# Fitting a minibinder to internal virion protein A

A tryptophan sits at the end of a strand in internal virion protein A from Gyeongsanvirus. That strand, flanked by helices, runs through the site addressed by a 63-residue minibinder.

Target sequence, possibly one domain of the protein: MNGLPSEMNLLLGFRTSNRLYAVVWGEEIVAVFGIGGVPGVIGFPWMLASPSLSKIRKSFLRECREYVAGMLQEYRHLENYVWAKNEVHIQWLKWLGFEFEPAAPFGINDEPFHRFYRSM

Starting binder: MLTEEEKYRKIWRLMQRAIRAFRDELEEDRLLFFEIDVKENDDGSVTVTVRNRRGDEVRFTAR

All structures and binding effects described here are computed, not measured.

The binder's first strand pairs with the target's, from target L20 to V24, just before the tryptophan, W25. The binder's helix lies against target L10, F14 and I29. Each step alters the best design so far and is compared with it.

## Step 1: Q16->M/R23->Y

What do two less polar side chains do on the binder's helix?

Result: Computed binding is about the same, and neither substitution is kept. M16 rests against target I29, which glutamine only grazed, while Y23 gives up arginine's salt bridge to target E27. The gain and loss may cancel, or both may be minor.

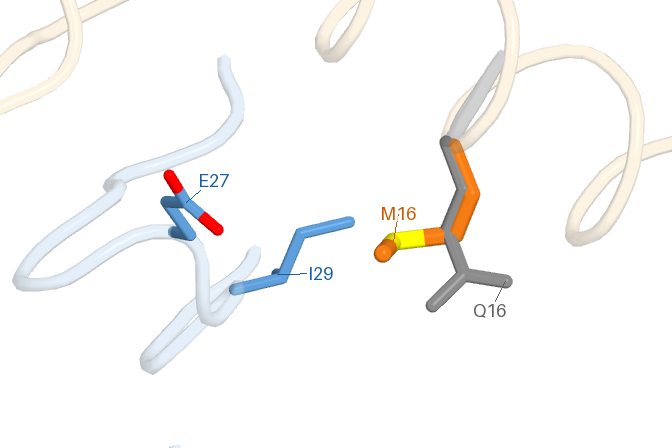
Q16->M near target E27 and I29, with the old side chain in gray, the new one in orange and target residues in blue. Only one of the repeated predictions is pictured each time, with dashes for its possible hydrogen bonds; the discussion ignores those that don't recur across predictions.

## Step 2: E5->R/Y8->F

How does the helix fare with a charge reversed and a hydroxyl removed?

Result: Computed binding goes up, and both substitutions are carried forward. Binder E5 sat near the like-charged target E7, and R5 turns that repulsion into a salt bridge. F8 retains tyrosine's contacts with target E7 and L10 and adds F14, although binder W12 loses L10. Charge matching and a more hydrophobic ring are both plausible causes.

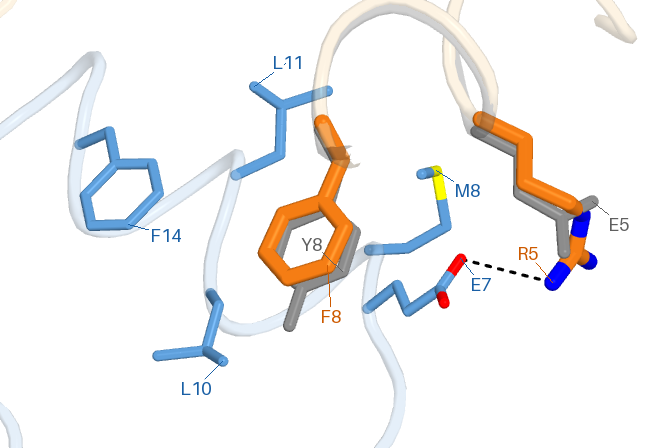
Y8->F and E5->R with target E7, M8, L10, L11 and F14.

## Step 3: R9->E/R30->L

What happens when a helix arginine and a loop arginine are replaced?

Result: Predicted binding holds level, so the pair is set aside. E9 loses the salt bridge to target E7, and binder L31 loses target W25. L30 gains a backbone hydrogen bond to target G26, which arginine only brushed. The R9 bridge seems expendable in this combination.

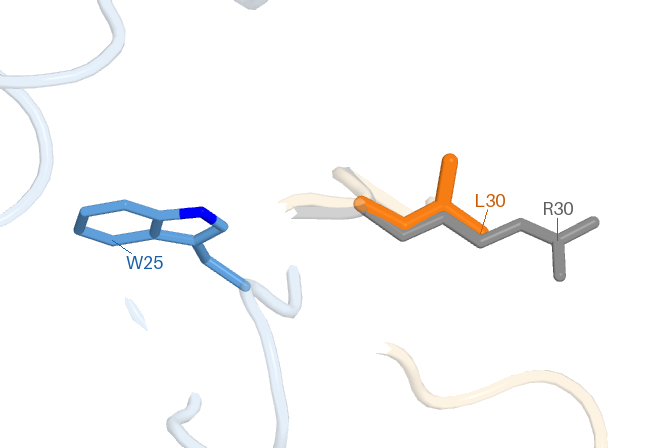
R30->L beside target W25.

## Step 4: E27->L/R53->I

How do hydrophobic residues serve at two charged loop positions?

Result: Computed binding hardly moves, and the design stays as it was. Binder E27 only skimmed target G26, and L27 finds no lasting partner. I53 forfeits arginine's salt bridge to target E63 and hydrogen bond to Y67, suggesting that these add little.

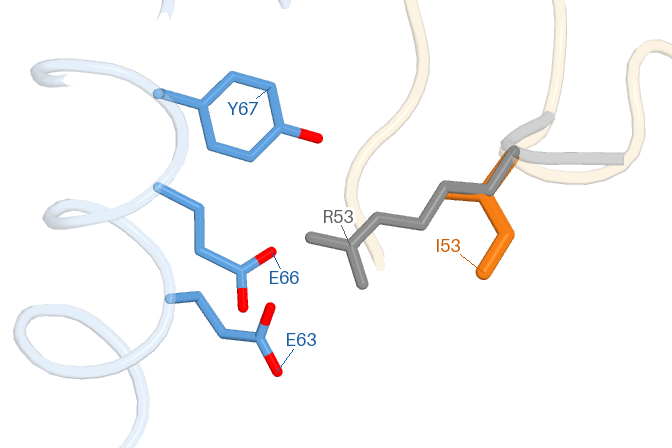
R53->I with target E63, E66 and Y67.

## Step 5: E27->K/F34->K

What follows from lysines in the loop and the pairing strand?

Result: The variant is a comparable predicted binder and is not kept. K27 makes no stable contact. K34 preserves the backbone hydrogen bond to target A22 but loses the ring's packing against V24. A new salt bridge from binder R20 to target E27 may compensate.

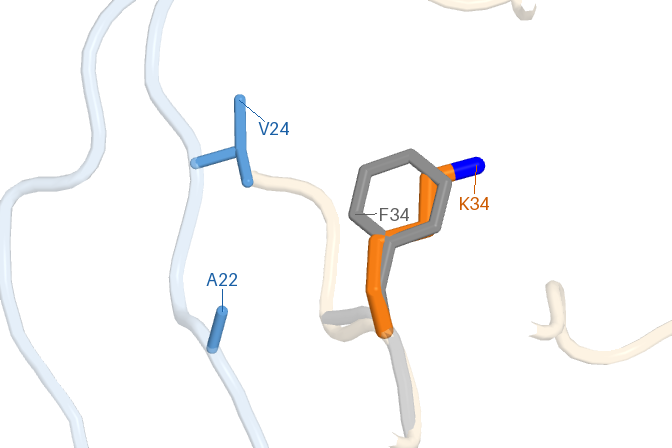
F34->K with target A22 and V24.

## Step 6: L26->A/L32->I

What if one leucine shrinks in the loop and another changes shape in the strand?

Result: Predicted binding is essentially unchanged, and both leucines stay. A26 loses leucine's contact with target E27. I32 keeps the hydrogen bond to target V24, which runs through the backbone and needs no particular side chain.

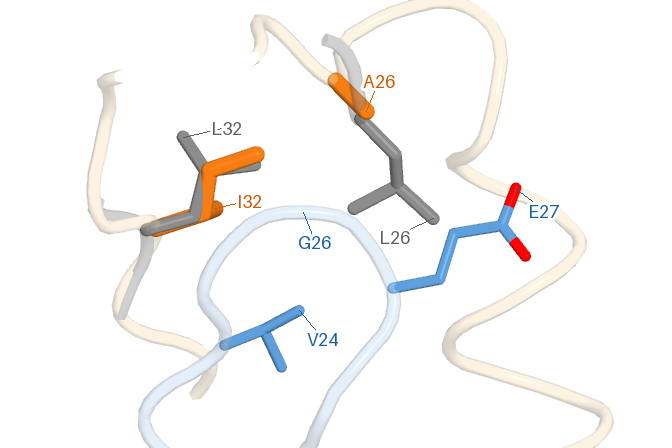
L32->I and L26->A with target V24, G26 and E27.

## Step 7: L31->P/L32->V

How do proline and valine behave where the loop enters the strand?

Result: This design is predicted to bind better and becomes the best so far. P31 keeps leucine's contacts with target V23, S59 and F60, and trades W25 for I56. V32 still hydrogen-bonds to target V24. Binder L26 now reaches target V24, binder E27 forms a backbone hydrogen bond with target G26, and binder W12 regains target L10.

Proline restricts the backbone and valine favors strands, so together they may settle this junction into a better fit. Neither is tested alone.

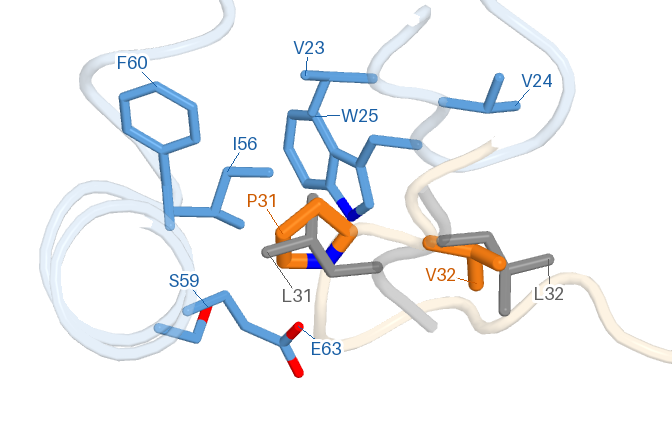
L31->P and L32->V with target V23, V24, W25, I56, S59, F60 and E63.

## Step 8: R23->M/E27->D

What comes of an uncharged helix residue and a shorter loop acid?

Result: Computed binding stays about level, and neither is adopted. By now binder R23 has only a faint contact with target E27, so methionine has little to lose. D27 maintains the backbone bond to target G26.

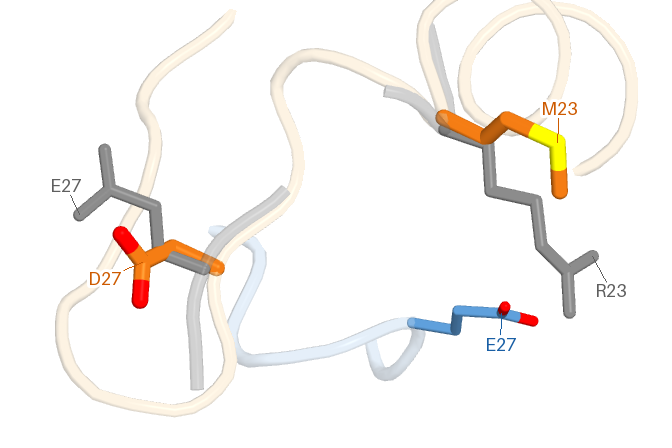
E27->D and R23->M near target E27.

## Step 9: K7->R/Q16->K

How does the helix respond to these two basic side chains?

Result: The pair is computed to be neutral and is dropped. R7, like lysine, leaves a positive charge near target R15, and K16 grazes target I29 just as glutamine did. Binder M15 and P31 lose target I29 and V23, respectively, at no evident cost.

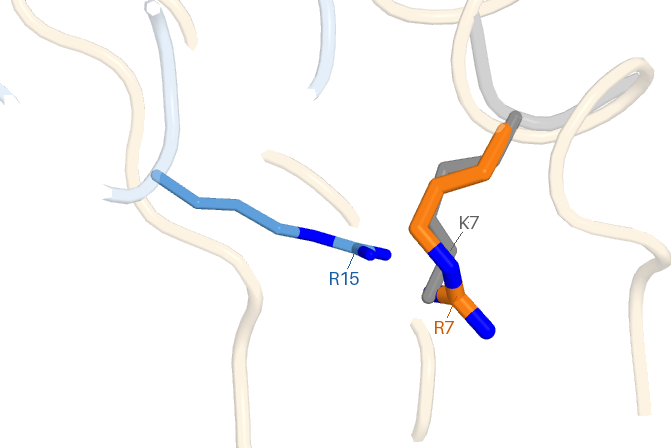
K7->R near target R15.

## Step 10: E27->H/E35->F

What do rings do in place of a loop glutamate and a strand glutamate?

Result: Predicted binding is much as before, so the glutamates remain. H27 holds the backbone bond to target G26. F35 lies against target Y21, as glutamate did, but cannot form its salt bridge with R19. That bridge appears dispensable here.

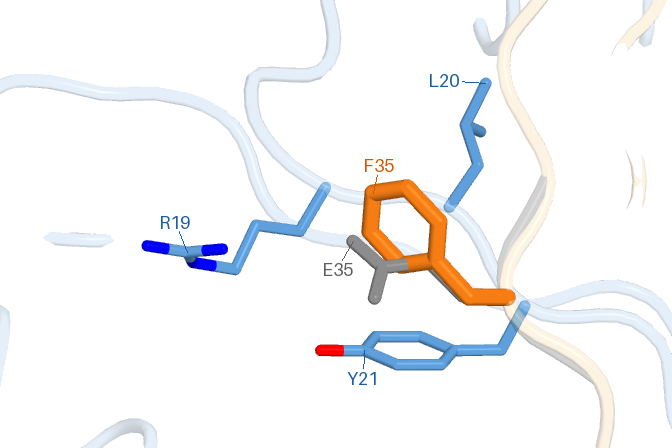
E35->F with target R19, L20 and Y21.

## Step 11: P31->Q/I36->L

How does a polar loop residue fare alongside a reshaped strand residue?

Result: The variant is predicted to bind about equally well and is not retained. Q31 loses target I56 but keeps V23, S59 and F60, and adds hydrogen bonds to S59 and E63. These may make up for losing proline. L36 reproduces isoleucine's contacts with target L20, Y21 and A22.

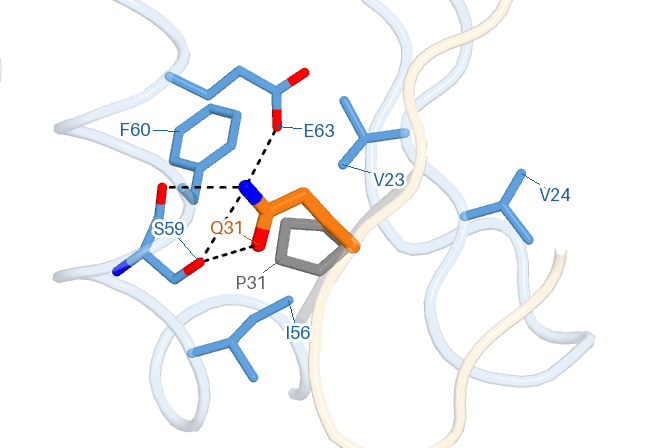
P31->Q with target V23, V24, I56, S59, F60 and E63.

## Step 12: F8->L/P31->K

What is the effect of leucine in the helix and lysine in the loop?

Result: Computed binding goes down, and the pair is discarded. L8 keeps the ring's partners and adds target L11. K31 keeps proline's and adds a hydrogen bond to target S59 and a salt bridge to E63.

Those gains do not explain the decline, but losses elsewhere might: binder R9 parts from target E7, and the loop's hydrogen bonds to target W25 and G26 disappear. Either substitution could be responsible.

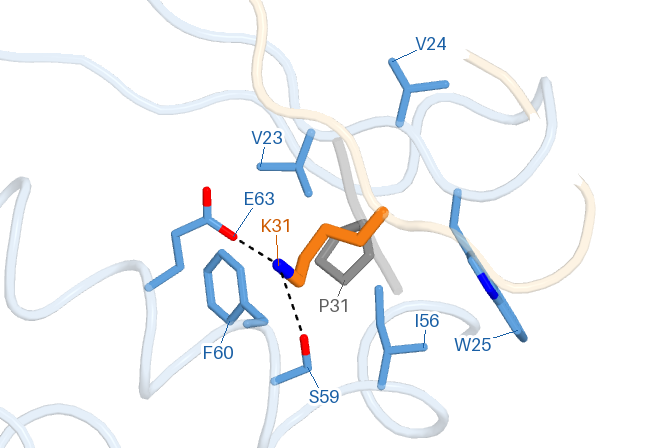
P31->K with target V23, V24, W25, I56, S59, F60 and E63.

## Step 13: M15->L/V32->A

What happens with shorter side chains in both helix and strand?

Result: Computed binding shows no clear change, and neither is kept. L15 only brushes target F14 and I29, where methionine fitted closely. A32 preserves the backbone bond to target V24, so the pairing survives without valine.

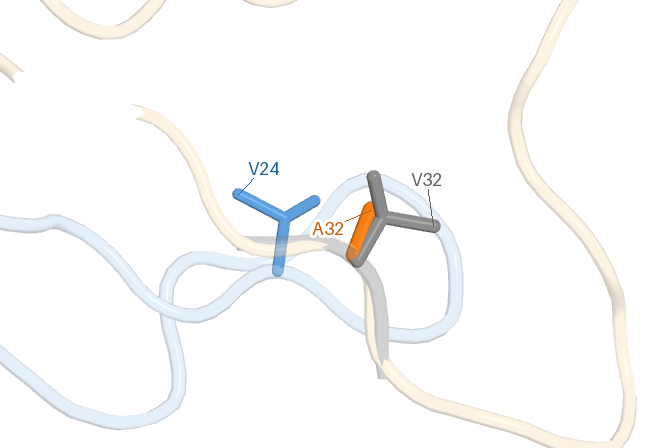
V32->A beside target V24.

## Step 14: I36->L/R53->Y

How does leucine in the strand combine with tyrosine in a loop?

Result: This is a similar predicted binder, and the best design so far stands. L36 again matches isoleucine's contacts. Y53 loses arginine's salt bridges to target E63 and E66, further suggesting that they matter little.

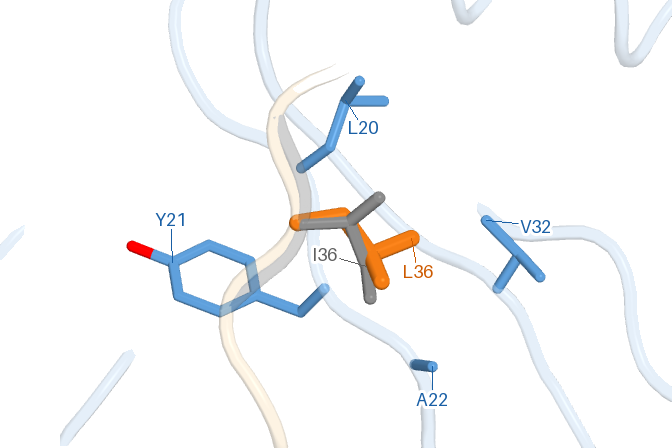
I36->L with target L20, Y21, A22 and V32.

## Step 15: L26->F/I36->R

What do a ring in the loop and an arginine in the strand bring?

Result: The design is predicted to bind far worse and is set aside. F26 loses leucine's contacts with target V24 and E27. R36 keeps its backbone bond and contact with target L20 but loses Y21 and A22. Other contacts shift too, with binder M15 leaving target I29.

Since leucine is tolerated at 36, a long, charged side chain may disrupt a hydrophobic fit there. Alanine was tolerated at 26, but phenylalanine's bulk could still contribute.

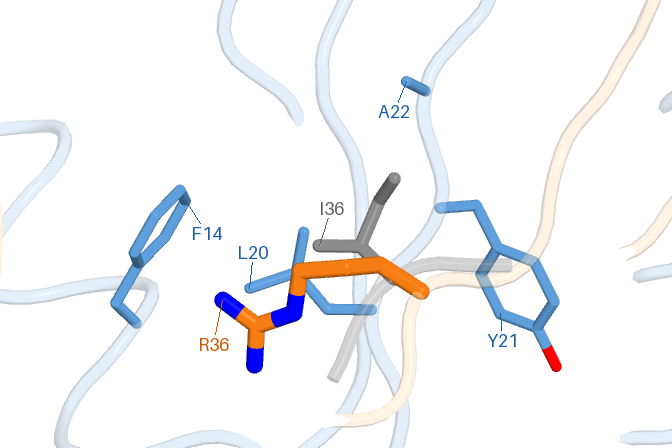
I36->R with target F14, L20, Y21 and A22.

## Step 16: R5->H/R53->F

What if rings replace arginines in the helix and a loop?

Result: Predicted binding is little altered, and the arginines stay. R5 now only skims target E7, while H5 rests on target M8. F53 has no lasting contact in place of the bridges to target E63 and E66. Any benefit at position 5 in step 2 may have come from removing the acid.

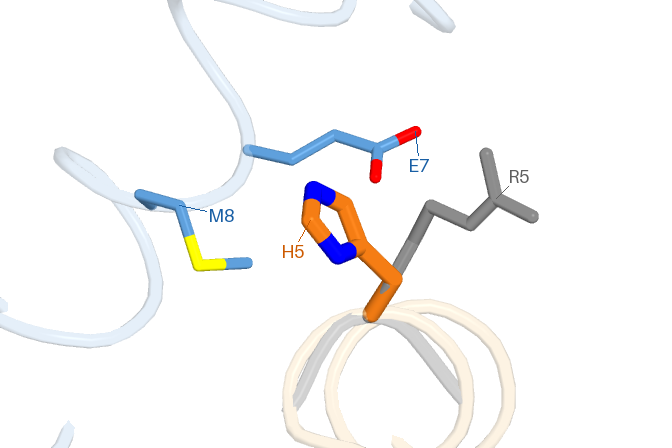
R5->H with target E7 and M8.

## Step 17: E28->F/F33->R

How does the binder fare with phenylalanine added to the loop and replaced by arginine in the strand?

Result: The pair is computed to be unfavorable and is not kept. F28 preserves the backbone hydrogen bond to target W25. Binder F33 sat among target V23, F33, F60, E63, C64 and Y67, whereas R33 reaches only Y21 and Y67, hydrogen-bonding to the latter. Binder P31 also loses target V23, S59 and F60. Emptying this largely hydrophobic pocket is the likely cause, though that substitution is not isolated.

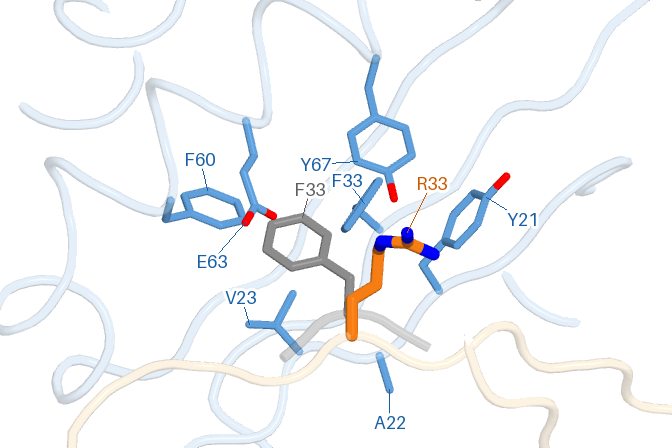
F33->R with target Y21, A22, V23, F33, F60, E63 and Y67.

## The resulting design

The best design overall carries E5->R/Y8->F/L31->P/L32->V. It is predicted to bind far better than the start, and its interface is modelled with confidence.

Final binder: MLTEREKFRKIWRLMQRAIRAFRDELEEDRPVFFEIDVKENDDGSVTVTVRNRRGDEVRFTAR

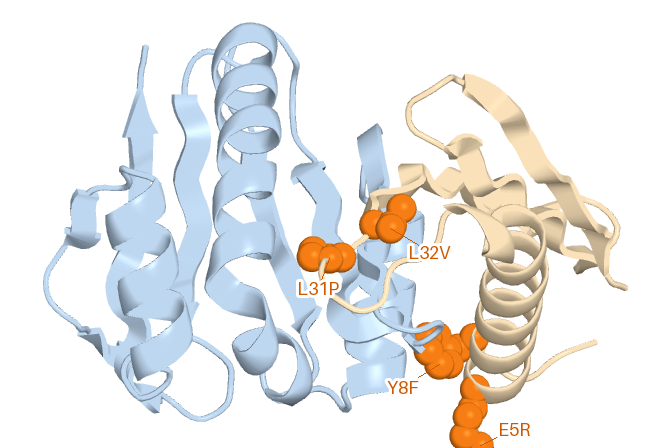
The final complex, with the target in pale blue, the binder in pale orange and side chains that differ from the start as orange spheres.

## What this target wants

The predictions favor a strand whose backbone, at binder positions 32, 34 and 36, pairs with target V24, A22 and L20. Position 33 suits phenylalanine, in the pocket by target F60 and Y67, and position 36 suits isoleucine or leucine. Proline 31 with valine 32 is a favored entry to this strand, though glutamine and alanine, respectively, are tolerated.

On the binder's helix, the favored design sets hydrophobic F8, I11, W12, M15 and I19 against target L10, F14, V24 and I29, with arginine or histidine at 5, near target E7. Binder positions 23, 27 and 53 accept varied side chains, and the salt bridges tested seem secondary.

The poorer predicted binders warn against arginine at 33 or 36 and against combining leucine 8 with lysine 31. Each warning comes from paired substitutions, so phenylalanine at 26 or 28 also deserves caution.